The starting design is a 71-residue minibinder set against a FAD-binding domain-containing protein from Alternaria sect. Alternaria.

Target: MDHQNKLRVIIVGSGLAGLTAARILREHHHVTVYERGDQTAATGGQGISISPNAVKILERIGYDREKAGAVPIYGYRSYDKEGNVKKDHEVDLKTRYGADQLTQKRSDFRDELMRLATAPSVELEIKGNPAHIVYDTKVVDLDAEEGRITLGDGTTAEADVVIG

Starting binder: DDDIEAYAFYDPENGKVELRVENTSDLDDGDIIELRIRDTSTGKTKVARATFNPDDDDDDGVIVKTEVEWE

This is the structural model for those sequences.
């Protein structure tokens, strides 16, 4: 029986940390995320590298490296222009740390975290309900003691926990 | 030395890997950087290569779209 432990949680911002928190908390709580920007996916060429420890956690909660276009790295080498090896780092990260190091586009990583936060629970084989993302909504004030946020239009929202 | 950081991004629309290499202070003009990666869905290994060009404005990184070899 966990009927008395379900909290209302507000998360301010749909960045990488916010979406990860939303995915974890949705199993036990009602989660609402307020995002200043709109729903459009970011475009860009920037990458993000995810350490083996983070990969272990993310994959345990359903992160799908194939949907994210992620690539495991297990070595790099450099040569001078005559072809002589200058640096050779072959690292079997899966054997050493129990998981790969993954790289992917930052936008693809965020999109996969968004899926984890908002996909139906049956799809992810978890309990709870999806987090709700409220776009185009700037939070201008946060009162953590009262569990209240004030939005750019002057209205307020209340929760048991506010994460900002 | 151990500080070279490399990132690879898979682009499913064109089947290419984009390579970003950061922390390039130990690289010289014409050096080749080679990154070994694996497609975990197939188990195939790819090798992405980029040639360092010091005329790049950012000695923290080089972004290269490259063809890769399957091993």
């Amino acid at each position: 029986m966990d009927h008395q432990n379900k909290l209302r949680v507000i998360i301010v911002g749909s960045g990488l940390a916010g979406l990860t928190a939303a995915r974890i908390l949705r199993e036990h709580h009602h989660v609402t995320v307020y995002e200043r920007g709109d729903q459009t996916a970011a475009t860009g060429g920037q990458g993000i590298s995810i350490s083996p420890n983070a990969v272990k956690i993310l994959e345990r909660i359903g992160y799908d490296r194939e949907k994210a276009g992620a690539v495991p790295i297990y070595g790099y080498r450099s040569y001078d222009k005559e072809g002589n090896v200058k640096k050779d780092h072959e690292v079997d990260l899966k054997t050493r740390y129990g998981a790969d190091q993954l790289t992917q586009k930052r936008s693809d990583f965020r999109d996969e975290l968004m899926r984890l936060a908002t996909a139906p629970s049956v799809e992810l084989e978890i309990k709870g309900n999806p987090a709700h993302i409220v776009y185009d909504t700037k939070v201008v004030d946060l009162d953590a003691e009262e569990g209240r946020i004030t939005l750019g239009d002057g209205t307020t929202a209340e929760a048991d926990v506010v994460i900002g | 030395d151990d500080d070279i950081e490399a990132y690879a991004f898979y682009d499913p629309e064109n089947g290419k890997v984009e390579l970003r290499v950061e922390n390039t202070s130990d690289l010289d003009d014409g050096d080749i950087i080679e990154l070994r990666i694996r497609d975990t869905s197939t188990g195939k290994t790819k090798v992405a290569r980029a040639t360092f060009n010091p005329d790049d404005d950012d000695d923290d990184g080089v972004i290269v779209k490259t063809e890769v070899e399957w091993e």

The binder's third strand pairs backbone to backbone with target Y74, G75, R77 and Y79. Its first strand lies across target G47–S49, V71 and T103–K105, while its aspartates form salt bridges with target K86 and K87. All structures and outcomes here are a structural model's predictions, plausible but unverified by measurement.

Each mutant edits the parent sequence, the best binder so far, and is compared with it.

## Mutant 1

Problem: Does D31L+R36T strengthen the binder's hold?

Solution: No, predicted binding is far weaker, with no reliable placement. In the third strand, leucine cannot replace D31's salt bridge to target K86, and threonine offers less than R36 against target Y74 and G75. Either could matter.

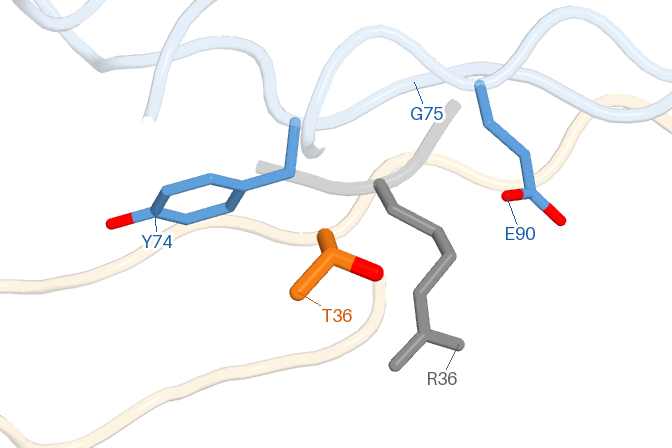
R36T near target Y74, G75 and E90, with the old side chain gray, the new orange and target residues blue. Each close-up shows one of several predicted models, with close polar atoms joined by dashes; only those that persist from model to model count as bonds in the text.

## Mutant 2

Problem: Does D2E+D31F+L35W+R38K weaken binding?

Solution: Yes, greatly, and the predicted placement becomes uncertain. D2E and R38K conserve charge, but D31F removes a partner for target K86, and L35W may crowd target I73.

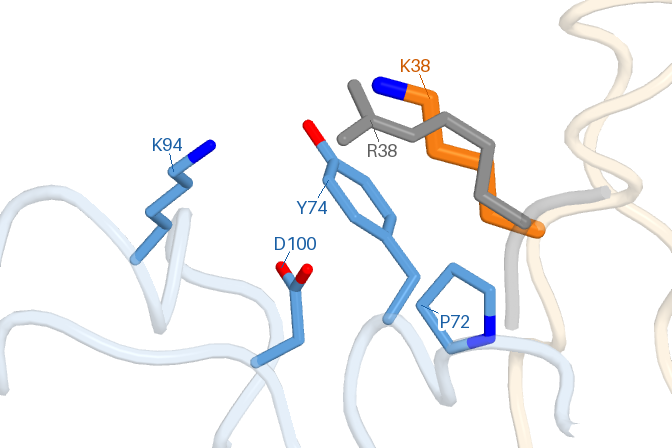
R38K near target P72, Y74 and D100.

## Mutant 3

Problem: If you tried A8I+T45V, what would you anticipate?

Solution: A large predicted decline, without a settled complex. Binder A8 touches target V71 and hydrogen-bonds to target T103's backbone or side chain, an arrangement branched isoleucine may disturb. Valine also lacks T45's hydroxyl for bonding to target Y74.

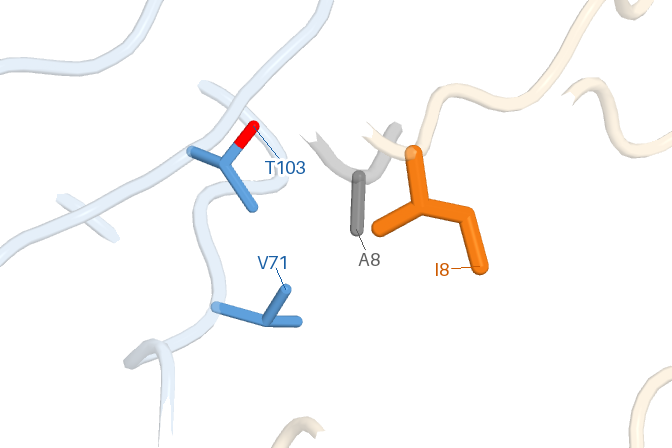
A8I near target V71 and T103.

## Mutant 4

Problem: Could Y7F+A8I cost the binder some grip?

Solution: Yes, the modelled grip loosens and its placement is doubtful. Y7F keeps the ring that meets target I48, S49 and T103. A8I, shared with the previous mutant, is the likelier cause, though it is never tested alone.

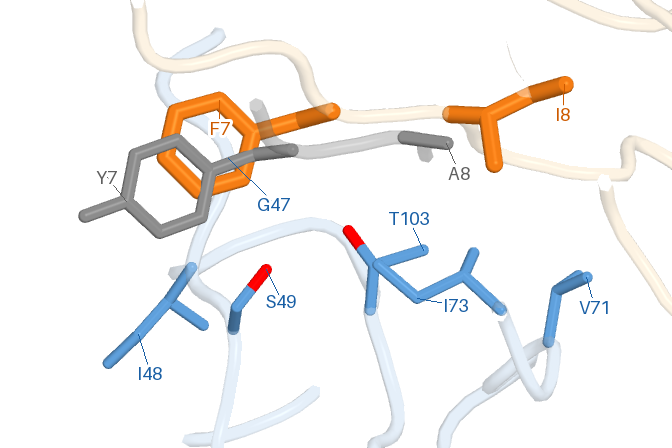
Y7F+A8I near target I48, S49, V71 and T103.

## Mutant 5

Problem: Does I32V+T45V undermine the parent sequence?

Solution: No, it keeps pace in the prediction, but is not adopted. V32 preserves the backbone pairing and contact with target Y79. V45 still touches target Y74, which now hydrogen-bonds to binder R38 instead, so the threonine hydroxyl seems dispensable.

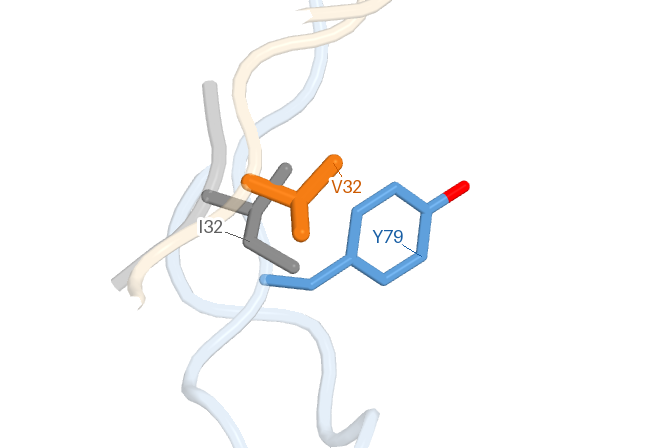
I32V beside target Y79.

## Mutant 6

Problem: Does I4Y+Y7Q+A8V+L35V strengthen the hold?

Solution: No, computed binding falls sharply, leaving no dependable arrangement. Y7Q removes the ring against target I48, and A8V adds branching beside target V71. I4Y enlarges the side chain at target Y76, while L35V shortens the one at target I73. Their effects cannot be separated.

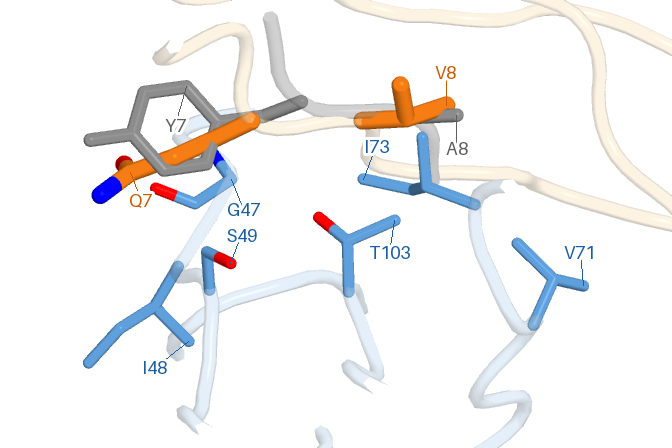
Y7Q+A8V near target I48, S49, V71 and T103.

## Mutant 7

Problem: Does D31W+E34W weaken binding?

Solution: Yes, severely in the model, which cannot place the binder confidently. Tryptophans replace the acids that bond to target K86 and Y79. Losing negative charge along this lysine- and arginine-bearing edge may hurt.

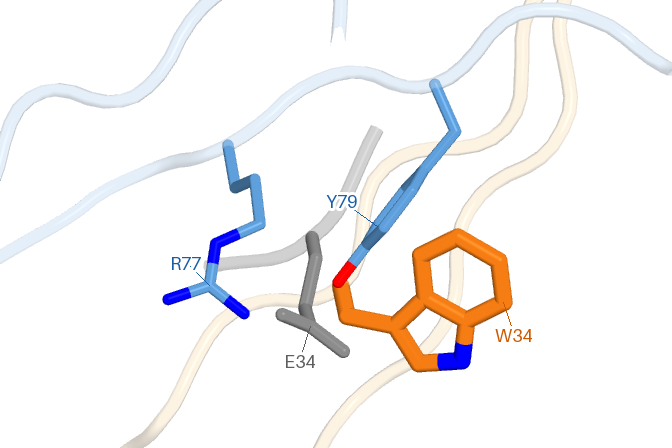
E34W near target R77 and Y79, with the mutant laid onto the parent's pose.

## Mutant 8

Problem: What would you anticipate from A8S+I32V+E34F+S41R?

Solution: A steep predicted decline, with the docking unresolved. I32V was tolerated earlier, and binder S41 has no lasting target contact. Suspicion falls on polar serine beside target V71, or the loss of E34's hydrogen bond to target Y79.

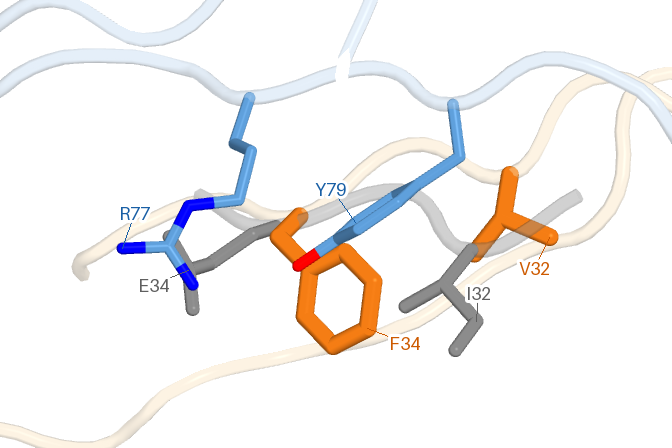
E34F+I32V near target R77 and Y79.

## Mutant 9

Problem: Could D2E+I32V cost some grip?

Solution: No, the predicted grip stays about the same, and the parent sequence stands. V32 again holds target Y79. Binder E2 loses the salt bridge to target K87, and binder T45 no longer rests against target Y74, suggesting neither contact is essential.

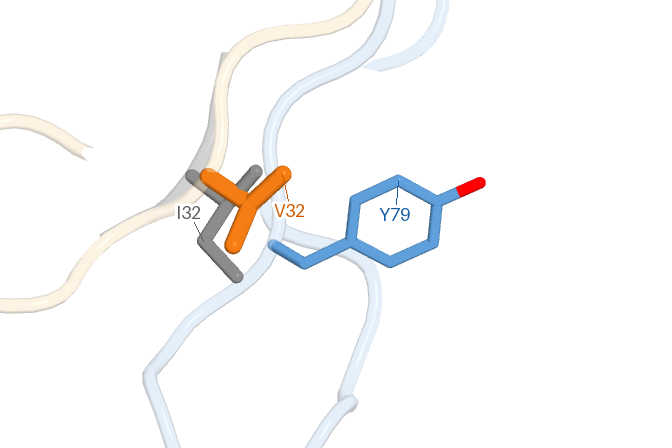
I32V against target Y79.

## Mutant 10

Problem: Does A6V+Y7F+F9Y+I37Y undermine the parent sequence?

Solution: No, it builds on it with a large predicted gain and becomes the parent sequence. Binder V6 reaches target Y76, F7 adds target G47, and Y37 covers target I73 as well as V71. Binder Y9 keeps target Q104 and K105 but leaves G47. Fuller nonpolar coverage probably helps, although no edit earns individual credit.

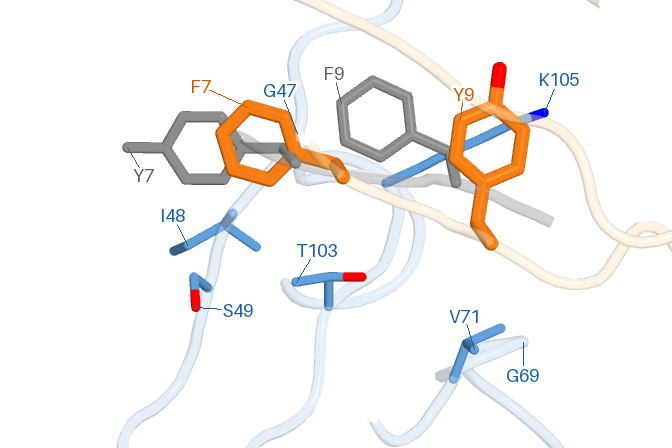
F9Y+Y7F near target G47, I48, T103 and K105.

## Mutant 11

Problem: Does I4F+A8L+L27V+D28E strengthen the hold?

Solution: No, predicted binding gets weaker. Binder F4 spreads over target Y76, S78 and K87 but loses its backbone hydrogen bond. E28 gives up the salt bridge to target K86, and V27 loses a faint contact there. L8 keeps alanine's contacts, so the lost polar bonds may be the cost.

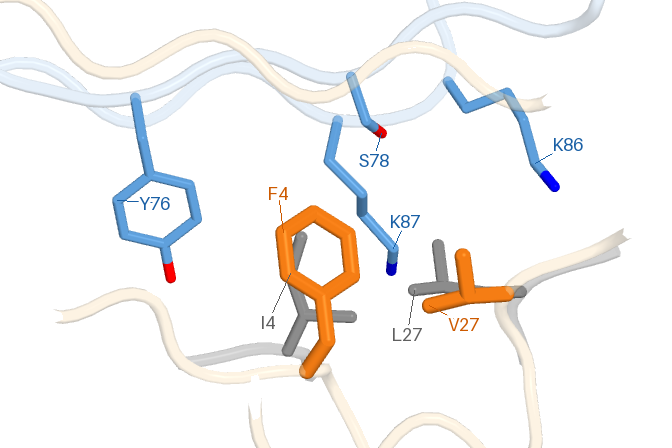
I4F+L27V near target Y76, S78, K86 and K87.

## Mutant 12

Problem: Does R38W+T45V weaken binding?

Solution: No, computed binding looks unaffected, and the edits are left behind. Binder W38 still lies against target P72 and Y74, as V45 does against Y74. Losing arginine's bonds to target D100 and Y74 may be offset by removing its repulsion with target R65.

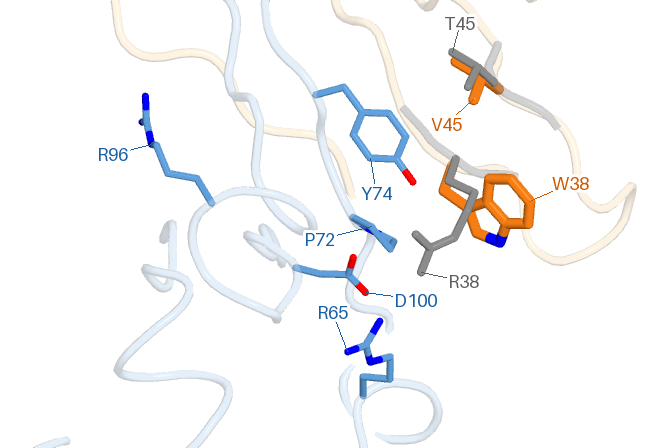
R38W+T45V near target R65, P72, Y74 and D100.

## Mutant 13

Problem: What would you anticipate from I4F+F7E+Y37F+E67D?

Solution: A large predicted decline, with no trustworthy placement. F7E puts a charge where a ring covers target G47–S49 and T103, a plausible cause. I4F alters the contact with target Y76, Y37F keeps its ring, and E67D changes a loop without lasting contacts.

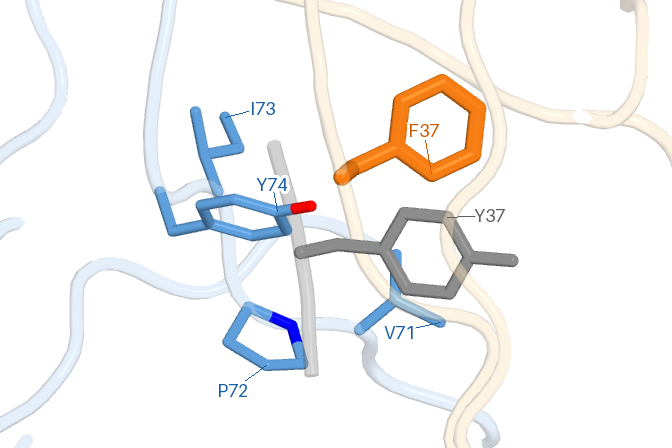
Y37F near target V71 and I73.

## Mutant 14

Problem: Could D26A+D28S+Y37I+T40Q cost some grip?

Solution: Yes, the modelled grip loosens. Both edited aspartates lose their bonds to target K86, and binder I37 retains target V71 but not I73. Binder Q40's new hydrogen bonds to target R65 and A70 apparently cannot compensate.

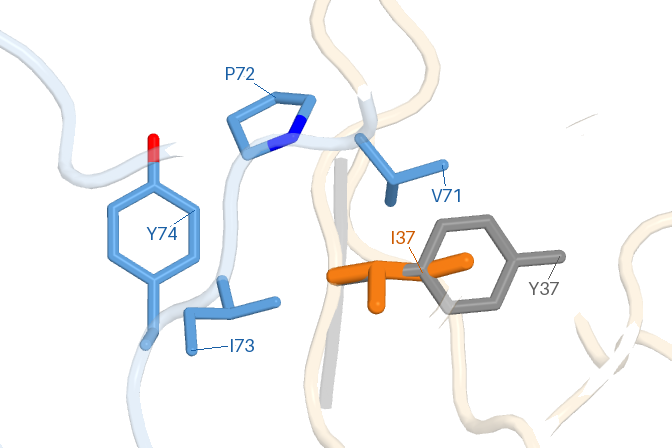
Y37I near target V71 and I73.

## Mutant 15

Problem: Does V17I+R20L undermine the parent sequence?

Solution: No, it improves predicted binding and becomes the parent sequence. In the binder's second strand, the longer I17 reaches target V71. L20 keeps contact with target Q46 but gives up arginine's hydrogen bond to target G45. Extra nonpolar burial may explain the pair's gain.

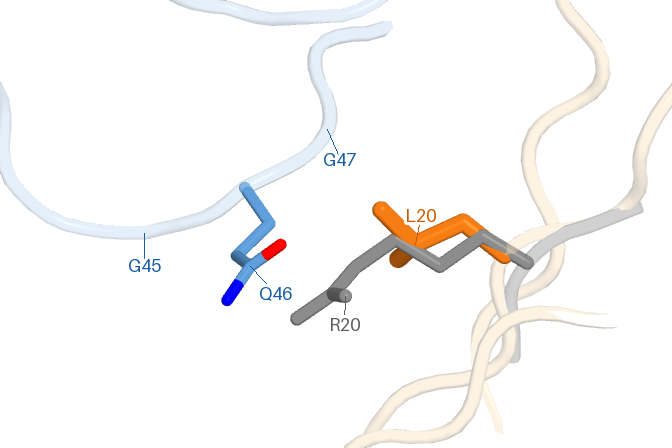
R20L near target G45, Q46 and G47.

## Mutant 16

Problem: Does A8R+D28N+E34Y+L35T strengthen the hold?

Solution: No, predicted binding is much weaker, and the placement unreliable. A8R brings a long, charged side chain beside target V71. D28N and E34Y remove acids near target K86 and R77, and L35T offers less nonpolar surface to target I73 and Y76.

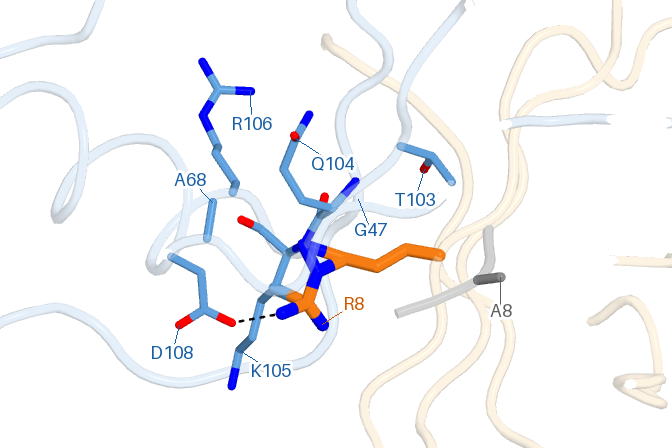
A8R near target G47 and T103–K105.

## Mutant 17

Problem: Does Y10R+E22Q weaken binding?

Solution: No, predicted binding is about level, so the parent sequence stays. Binder R10 loses target V71 but keeps its backbone pairing with target G69. Q22 still hydrogen-bonds to target G47 and also touches Q46. Preserving these bonds may be enough.

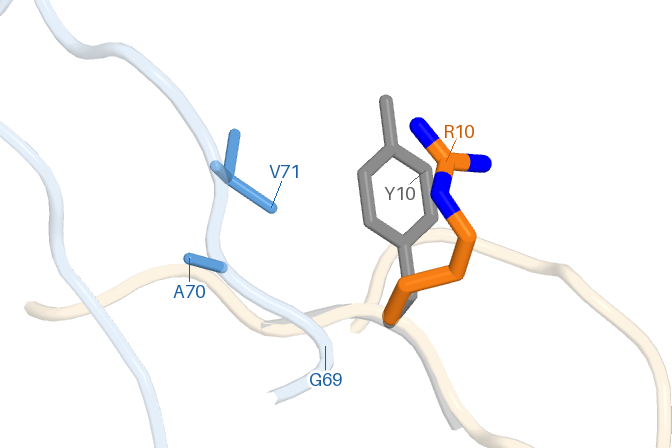
Y10R near target G69, A70 and V71.

## Mutant 18

Problem: What would you anticipate from E34W+R36F+R38V+T40I?

Solution: A predicted decline, although the strand pairing survives. Binder W34 still meets target Y79, F36 lies across target G75–R77, and I40 reaches target P72. Side-chain bonds from positions 36 and 38 to target Y74 and D100 disappear, but R38W sheds its share harmlessly, so the contacts leave the cause unclear.

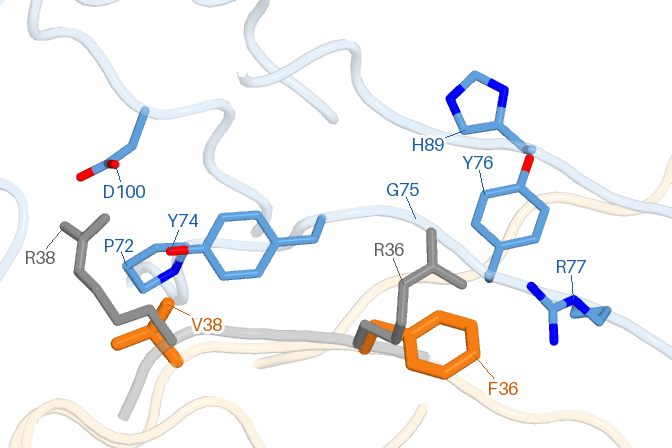
R36F+R38V near target P72, Y74–R77 and D100.

## What the target wants

The best design overall is mutant 15, carrying A6V+Y7F+F9Y+V17I+R20L+I37Y, with a confidently modelled interface and far better predicted binding than the start.

Final binder: DDDIEVFAYYDPENGKIELLVENTSDLDDGDIIELRYRDTSTGKTKVARATFNPDDDDDDGVIVKTEVEWE

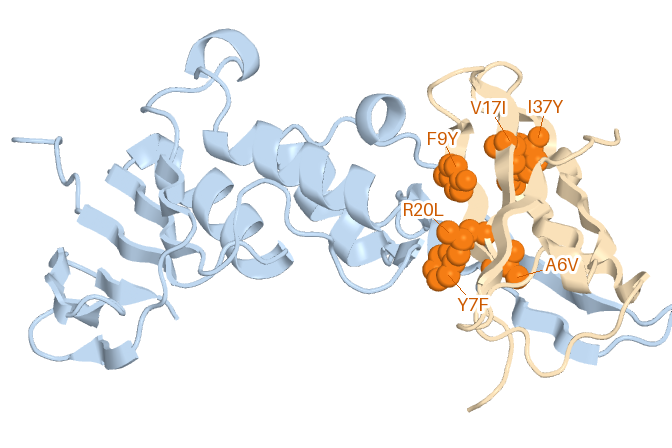
The final complex, with the target pale blue, the binder pale orange and side chains changed from the start as orange spheres.

The predictions favor a binder strand whose positions 32, 34, 36 and 38 pair with the target backbone from P72 to Y79. Around it they favor nonpolar cover: V6 and L35 against target Y76, a ring at 7 against target I48, and I17 and Y37 against target V71. Aspartates at binder positions 26, 28 and 31 suit target K86.

Binder positions 2, 10, 22, 32, 38 and 45 tolerate some change. The predictions disfavor replacing binder A8, E34 or L35, putting a polar side chain at 7, or removing the acids around target K86, although each warning rests on mutants with several edits.